Scientist: Which surface does this nanobody cover on its target, a PhnB-like domain-containing protein from Rhodobacterales?

The target sequence is: MPIPYLHFQGHCAEALALYADIFGATDLQLMRYADAPDVDDTLRDPTRIIHGQLTLPDGVLMASDYPPGMTGDPQAAVSIMQVTDTLAEGRRIFAALAAGGAVVQDFGSTSFSRGFGMLRDRYGTHWMISVAAEDPLDATADA

The starting binder is: DVQLQASGGGSVQAGGSLRLSCVASQNIFSTYLGGWYRQVPGSQRERVALIYPDSTIYAGSVEGRFTISRDNAKNSIYLQMNNLKPEDSAVYYCRAIERGDYWGQGTQVTVSS

Predicted starting complex, target first:
């Protein structure tokens, strides 16, 4: 299973803490450049994260800050898709990620989903939030 | 409704000390992130110090002079600011990330030369 690995310009700690809270992470680990083994002394920066990791109920999300003194490429042309079971969960996650960021497509019904939206969050990460189709067995039981 | 209340700001001469406090209405500093940020008029809010369960992060400009700490029994974080400089003058905001992303209303710090 591929794992998203995000690159930040200095705010990895804040970004991962926010995602951990929004998605209900079971673990959040952060290692600073200053604390990493086998790192050149010129890179021992106590303000930047060399590796960060979220353990989610059904996945993993990884990230780092670019090394001290480096300006790397911003996040572009990639979105992380989060699927939710309910409209309420989808709206909650969309609103929480969109705060301080930019909405690309408002969360709402589409031809392929009963709730879908697109956003870029305040740390530059692109998200698509989509509500799963109802379980066919549950849908027929309701019918 | 979760609220953060920052206090402890004031005026001090360069070289002086202040201790900022941030009290939350609920226990929201224990799991993910607490922090202090500052803002001068016309600039974006910038990181000063972060605290999370296993470590702290400080801005380079304050390292060695400022210390962030947490008291979960009092739902509080603190910022001890020593050897203050005029460039430390700003509104200081506390932040918590746990069951939401919350900001205090700020406390003014003014350091005169």
């Amino acid at each position: 299973m591929p794992i998203p690995y995000l690159h930040f310009q200095g705010h990895c700690a804040e970004a991962l803490a926010l995602y951990a809270d929004i998605f209900g992470a079971t673990d959040l680990q952060l290692m600073r450049y200053a604390d990493a083994p086998d790192v050149d002394d010129t890179l021992r920066d106590p303000t930047r994260i060399i590796h960060g990791q979220l353990t989610l109920p059904d996945g993993v999300l990884m990230a780092s800050d670019y090394p001290p003194g480096m300006t790397g490429d911003p996040q572009a042309a990639v979105s992380i898709m989060q699927v939710t079971d309910t409209l309420a969960e989808g709206r909650r996650i969309f609103a929480a990620l969109a705060a301080g960021g930019a909405v690309v497509q408002d969360f709402g019904s589409t031809s392929f989903s009963r709730g879908f939206g697109m956003l870029r969050d305040r740390y530059g990460t692109h998200w698509m939030i989509s509500v799963a189709a109802e379980d066919p067995l549950d849908a027929t039981a309701d019918a | 409704d979760v609220q953060l209340q920052a206090s402890g700001g004031g005026s001090v001469q360069a070289g002086g000390s202040l201790r900022l406090s941030c009290v939350a209405s609920q226990n929201i500093f224990s799991t993910y992130l607490g922090g202090w940020y500052r803002q001068v008029p016309g600039s974006q809010r910038e990181r000063v110090a972060l605290i999370y369960p296993d470590s702290t992060i400080y801005a380079g400009s304050v390292e060695g002079r400022f210390t962030i700490s947490r008291d979960n029994a009092k739902n509080s974080i603190y910022l001890q600011m020593n050897n203050l400089k005029p460039e430390d003058s700003a509104v200081y905001y506390c932040r918590a990330i746990e069951r939401g992303d919350y900001w205090g209303q700020g406390t003014q710090v003014t350091v005169s030369s």

Colleague: It covers a helix bearing the target's E14, A17, L18, A20 and D21, nearby strand residues including L30, and loops carrying T47 and R122. The patch mixes hydrophobic and charged side chains. Every structure and binding outcome here is computed, with nothing measured. Numbering runs sequentially along each chain and follows no antibody scheme.

Scientist: With the starting binder as the working design, would it bind better or worse after Y52W?

Colleague: Far worse, the predictions say. The binder's Y52, in CDR2, rests against the target's L30, and with tryptophan there the mutant has no reliable placement. The larger ring may not fit beside that strand. Tyrosine stays.

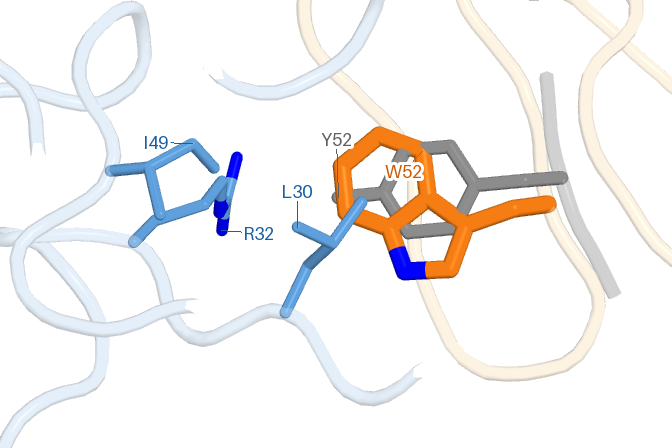
Y52W is shown with the old side chain in gray, the new one in orange, and target residues L30, R32 and I49 in blue. In every panel, a dashed line is a polar contact in that particular model; the description keeps to bonds found in a majority of the models.

Scientist: Would Y32W+R99K help or hurt the interaction?

Colleague: It is predicted to help, and this mutant becomes the working design. In CDR1, Y32 lies against the target's A20 and D21 and hydrogen-bonds to the backbone of A25. Tryptophan gives up that bond but covers A25 and L28 as well as A20 and D21. In CDR3, K99 keeps the backbone hydrogen bond that R99 makes to the target's D21. Broader packing is a plausible reason for the gain, but the two mutations arrive together, so neither can take the credit.

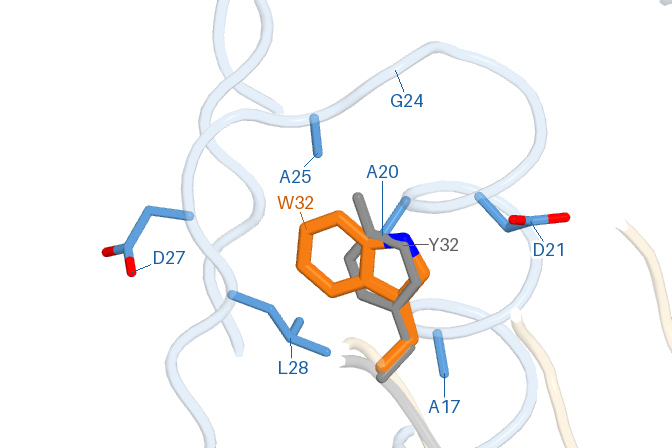
Y32W is shown among target residues A20, D21, A25 and L28.

Scientist: Does W32F+E98K compromise binding relative to the working design?

Colleague: Yes, predicted binding suffers badly, and no dependable arrangement emerges. Phenylalanine offers less surface than W32 for spanning the target from A20 to L28. In CDR3, E98 sits near the target's similarly charged D21, so lysine looks attractive there, but any benefit fails to rescue the pair.

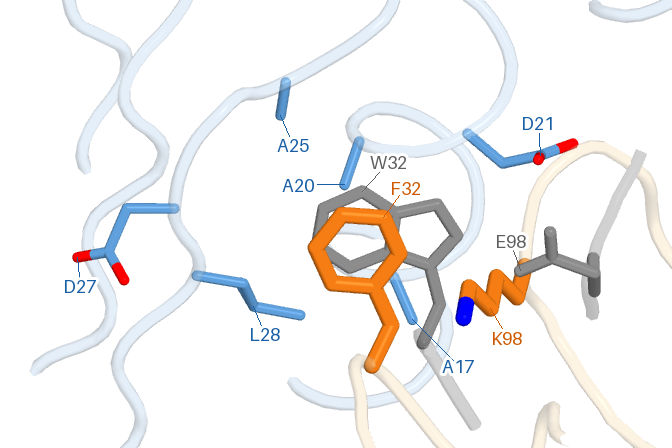
W32F+E98K is shown near target residues A20, D21, A25 and L28.

Scientist: Would binding be better or worse with W32M?

Colleague: Much worse, as modelled. Methionine is hydrophobic, but this mutant has no settled position on the target. A thin, flexible chain probably cannot replace the flat ring lying across the target's A20, D21, A25 and L28. W32 is kept.

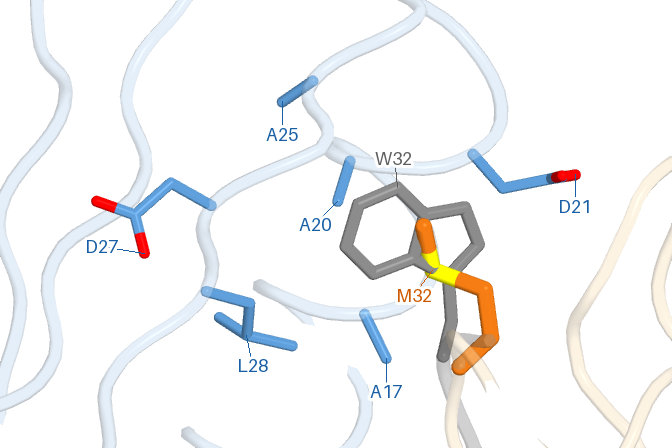
W32M is shown with target residues A20, D21, A25 and L28.

Scientist: Would L33R+Y52E help or hurt?

Colleague: It is expected to hurt greatly, and the mutant cannot be placed with confidence. L33, in CDR1, sits against the target's E14 and A17, while Y52 meets the target's L30. Arginine might in principle pair with E14, but both mutations put charges at packing positions, where shedding water is likely to be costly. Either could be responsible.

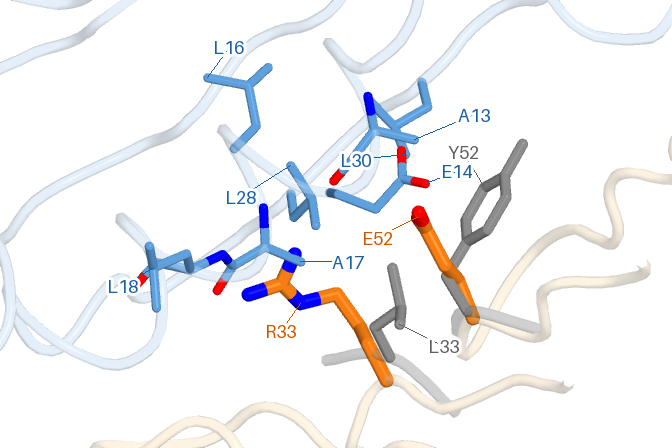
L33R+Y52E is overlaid on the earlier design's pose beside target residues E14, A17 and L30.

Scientist: Does L50A compromise binding?

Colleague: No, it is a predicted improvement, and it joins Y32W+R99K in the working design. L50, in CDR2, leans on the target's E14, whereas alanine makes no steady contact. The gains appear at other binder positions. Y52 now reaches the target's A13 and A17, and framework residue R47 packs against E14, though it loses a hydrogen bond to the backbone of the target's G10. Removing bulk seems to let these neighbours settle against the helix.

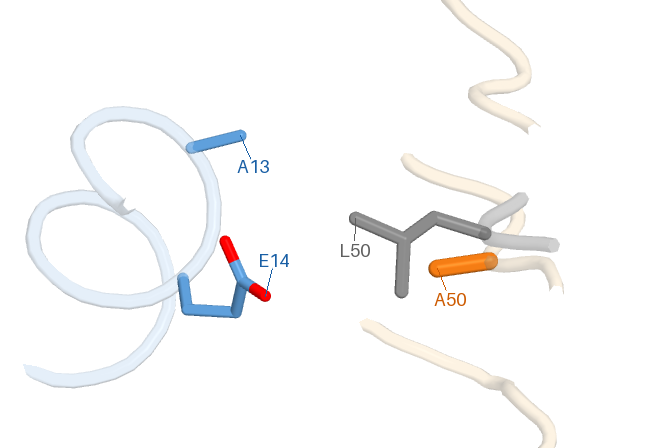
L50A is shown next to target residues A13 and E14.

Scientist: Would the binder do better or worse after Y52H?

Colleague: Far worse, by prediction, with no clear binding mode. Y52 now bridges the target's helix, at A13 and A17, and its strand, at L30. Histidine is smaller and more polar, so it probably fills that hydrophobic space poorly.

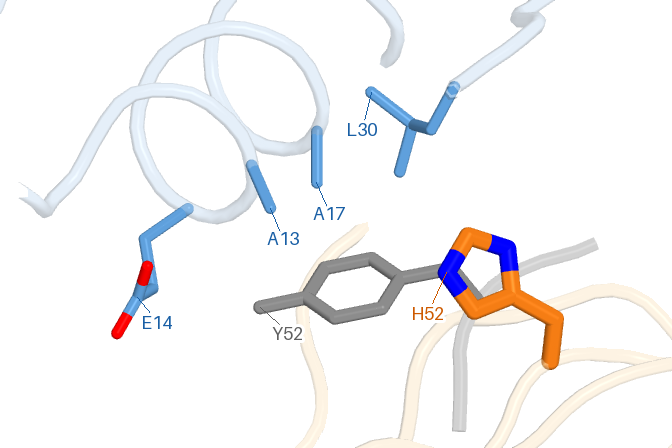
Y52H is superimposed on the earlier pose with target residues A13, A17 and L30.

Scientist: Would A59Y help or hurt the interaction?

Colleague: It hurts the modelled interaction severely. A59, in CDR2, only grazes the target's T47, and tyrosine leaves the binder's position uncertain. A light contact need not mean spare room, and the large ring may crowd the target loop or the binder's own side chains.

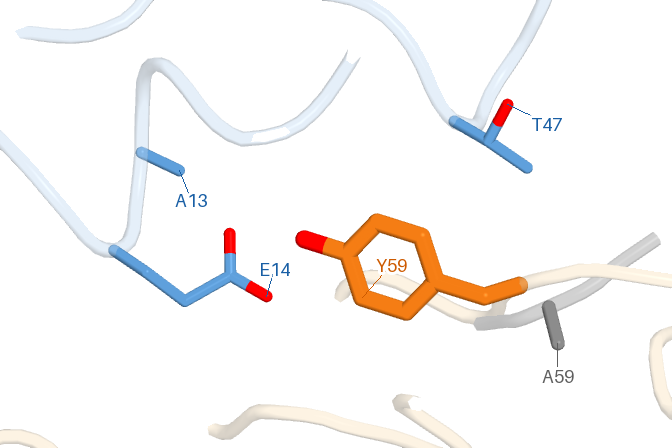
A59Y is laid onto the earlier pose near target residues A13, E14 and T47.

Scientist: Does the combination Y52H+A59Y compromise binding?

Colleague: Yes, heavily in the predictions, as each mutation does alone. No trustworthy complex emerges, so there is no sign that added bulk near the target's T47 compensates for a smaller ring against its A13, A17 and L30. Y52 and A59 remain.

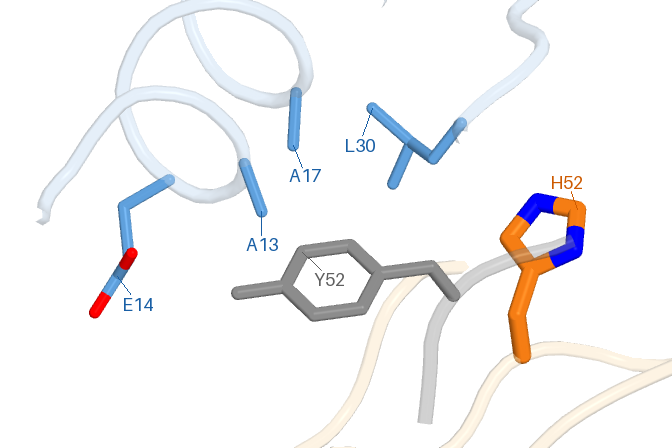
Y52H from this pair is overlaid on the earlier pose beside target residues A13, A17 and L30.

Scientist: Would binding be better or worse after Y58F+G100A?

Colleague: The expectation is much worse, with the orientation unresolved. Y58, in CDR2, brushes the target's P46 and T47, and G100, in CDR3, hydrogen-bonds through its backbone to the target's D21. Glycine allows backbone shapes that alanine disfavors, so that bond may be disturbed. The loss of the tyrosine hydroxyl could also matter.

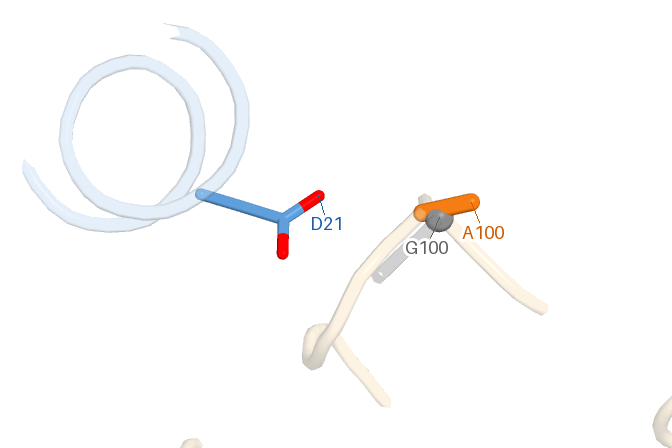
G100A is shown with target residue D21.

Scientist: Would L33H help or hurt?

Colleague: It is predicted to hurt a great deal. Leucine gives the target's E14 and A17 a nonpolar surface to lie against, and the histidine mutant finds no convincing fit. A rigid, polar ring may be a poor match for the methyl group of A17.

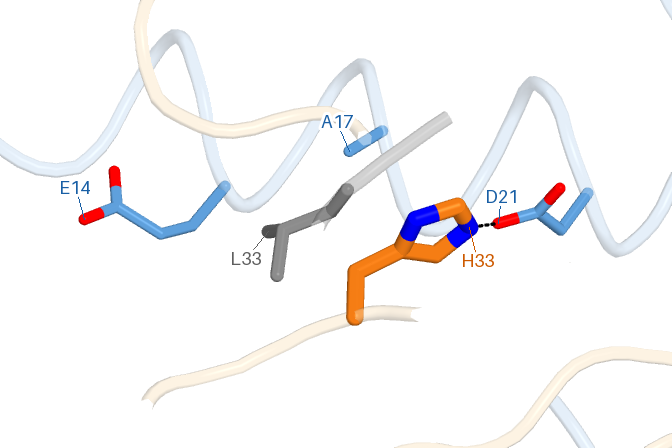
L33H is shown beside target residues E14, A17 and D21.

Scientist: Does I57A compromise binding relative to the working design?

Colleague: Yes, the computed loss is large, and the binder's placement becomes doubtful. I57, in CDR2, presses against the target's T47, which alanine is probably too short to reach. Unlike the trimming at position 50, this seems to remove useful support.

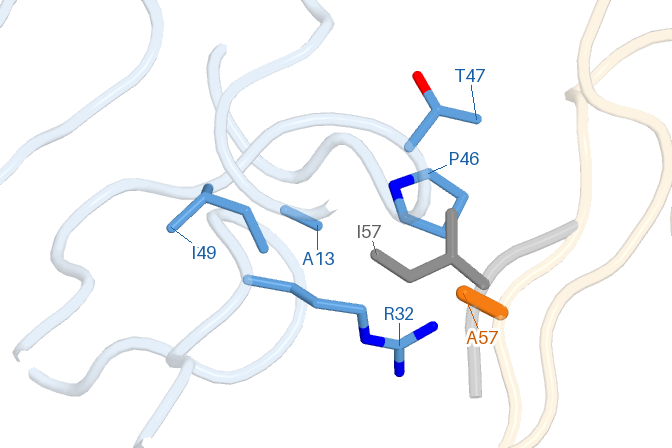
I57A is superimposed on the earlier pose near target residues P46, T47 and I49.

Scientist: Would the binder bind better or worse with L33F+Y52R?

Colleague: Far worse, as predicted, and it has no well-defined seat. Phenylalanine adds bulk where L33 meets the target's E14 and A17, and arginine brings charge where Y52 meets the target's A13, A17 and L30. Crowding and buried charge are both plausible, and this pair cannot separate them.

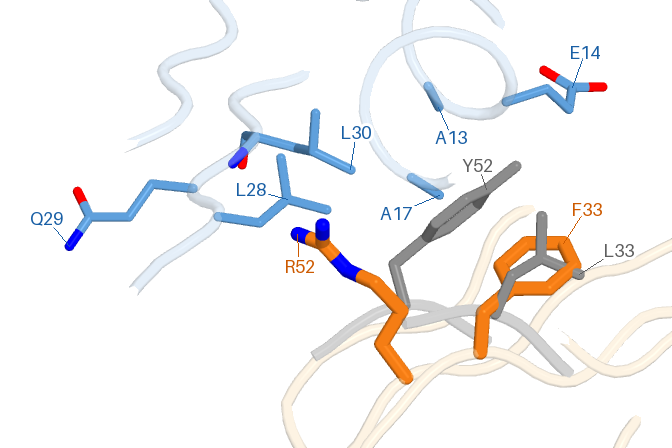
L33F+Y52R is laid onto the earlier pose with target residues A13, E14, A17 and L30.

Scientist: Would L33M+D54S help or hurt?

Colleague: It hurts predicted binding sharply, leaving no reliable structure of the complex. Methionine keeps position 33 hydrophobic but changes the shape facing the target's E14 and A17. D54, in CDR2, contacts the target's Q29 and hydrogen-bonds to the backbone of L30, which the shorter serine may not manage. The blame could lie with either.

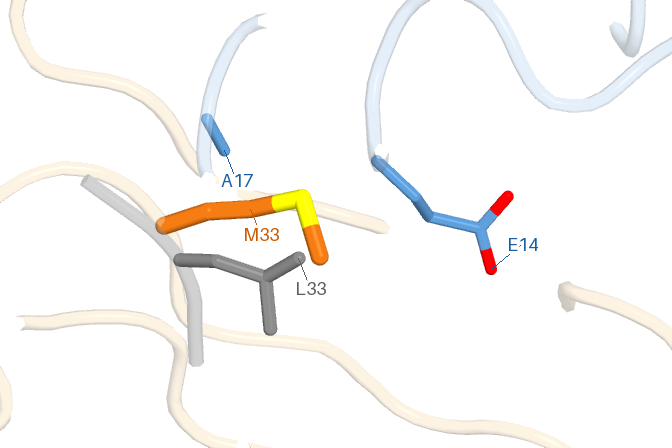
L33M is shown next to target residues E14 and A17.

Scientist: Does T56S+D101S compromise binding?

Colleague: Yes, it is expected to be far weaker, and where the mutant sits is unclear. T56, in CDR2, makes only glancing contact with the target's R32, but D101, in CDR3, forms a salt bridge with the target's R122. Serine cannot supply that charge, which is a likely cost, though T56S may contribute.

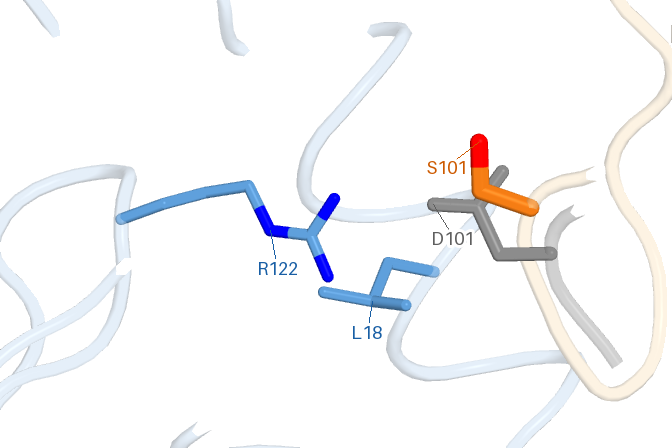
D101S is shown with target residues L18 and R122.

Scientist: Would binding be better or worse after W32E?

Colleague: Much worse in the predictions, with no secure placement. In the working design, W32 covers the target's A17, A20, D21, A25 and L28. Glutamate removes the broad ring and would put a negative charge beside D21, so repulsion probably adds to the lost packing.

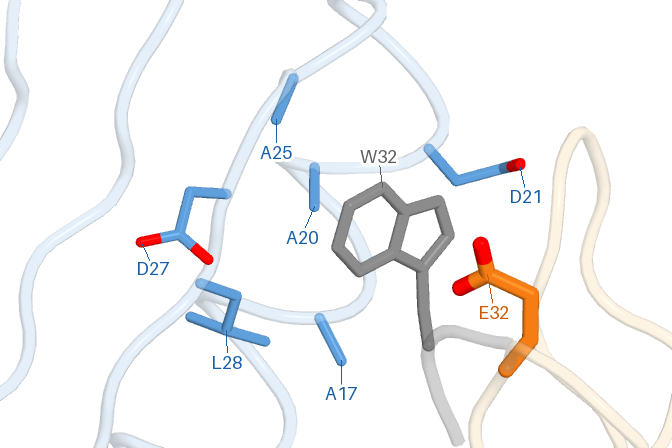
W32E is overlaid on the earlier pose among target residues A17, A20, D21, A25 and L28.

Scientist: Would D101A help or hurt the interaction?

Colleague: It is computed to hurt badly, and no credible bound arrangement appears. Alanine cannot form the salt bridge to the target's R122. Because this mutation comes alone, it points more directly than T56S+D101S to a need for the aspartate, which may also offset the binder's R95, a positive charge close to R122.

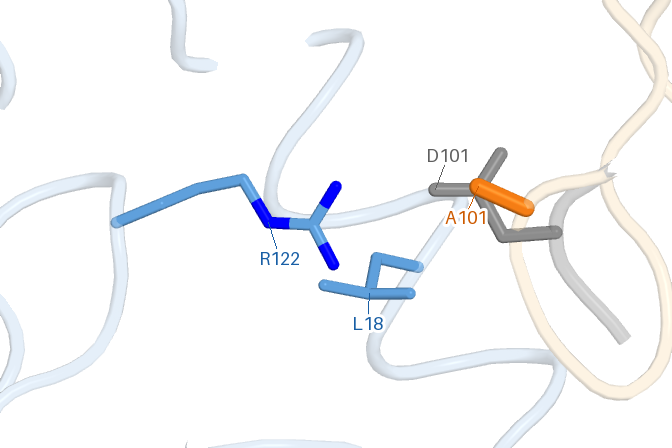
D101A is superimposed on the earlier pose beside target residues L18 and R122.

Scientist: Which design comes out best overall?

Colleague: The one carrying Y32W+L50A+R99K. It is predicted to bind far better than the starting binder, with moderate confidence in the modelled interface.

Its sequence is: DVQLQASGGGSVQAGGSLRLSCVASQNIFSTWLGGWYRQVPGSQRERVAAIYPDSTIYAGSVEGRFTISRDNAKNSIYLQMNNLKPEDSAVYYCRAIEKGDYWGQGTQVTVSS

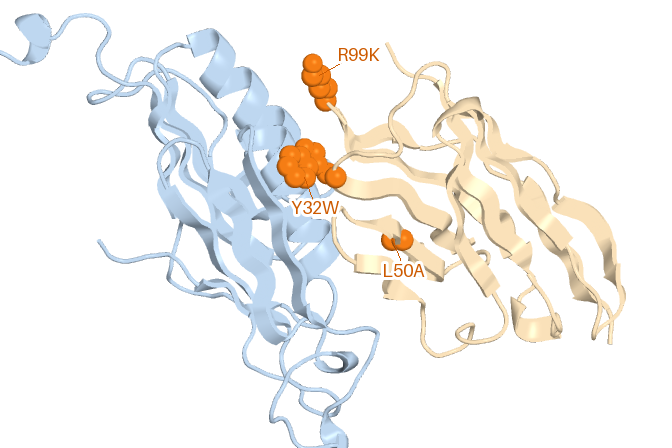
The whole final complex is shown with the target in pale blue, the binder in pale orange, and the side chains changed by Y32W+L50A+R99K as orange spheres.

Scientist: So what does this target want from a binder?

Colleague: The predictions favor closely fitted hydrophobic packing over its helix and adjoining strand. On the binder, that means a broad tryptophan at 32, leucine at 33 and tyrosine at 52, with isoleucine at 57 against the target's T47. A small alanine at 50 appears to give its neighbours room.

Polar contacts surround that packing. The binder's R47 pairs with the target's E14, and its D101 with the target's R122. The binder's D54 and S55 hydrogen-bond to the backbone of the target's L30, and its backbone at 99 and 100 bonds to the target's D21. Of these, only D101 has the support of a single mutation.

The predictions disfavor smaller or charged side chains at 32, histidine at 33, histidine or tryptophan at 52, trimming at 57, a bulky ring at 59 and loss of the negative charge at 101. Charges at 33 and 52 and changes to D54 or G100 also look risky, though that evidence comes only from paired mutations.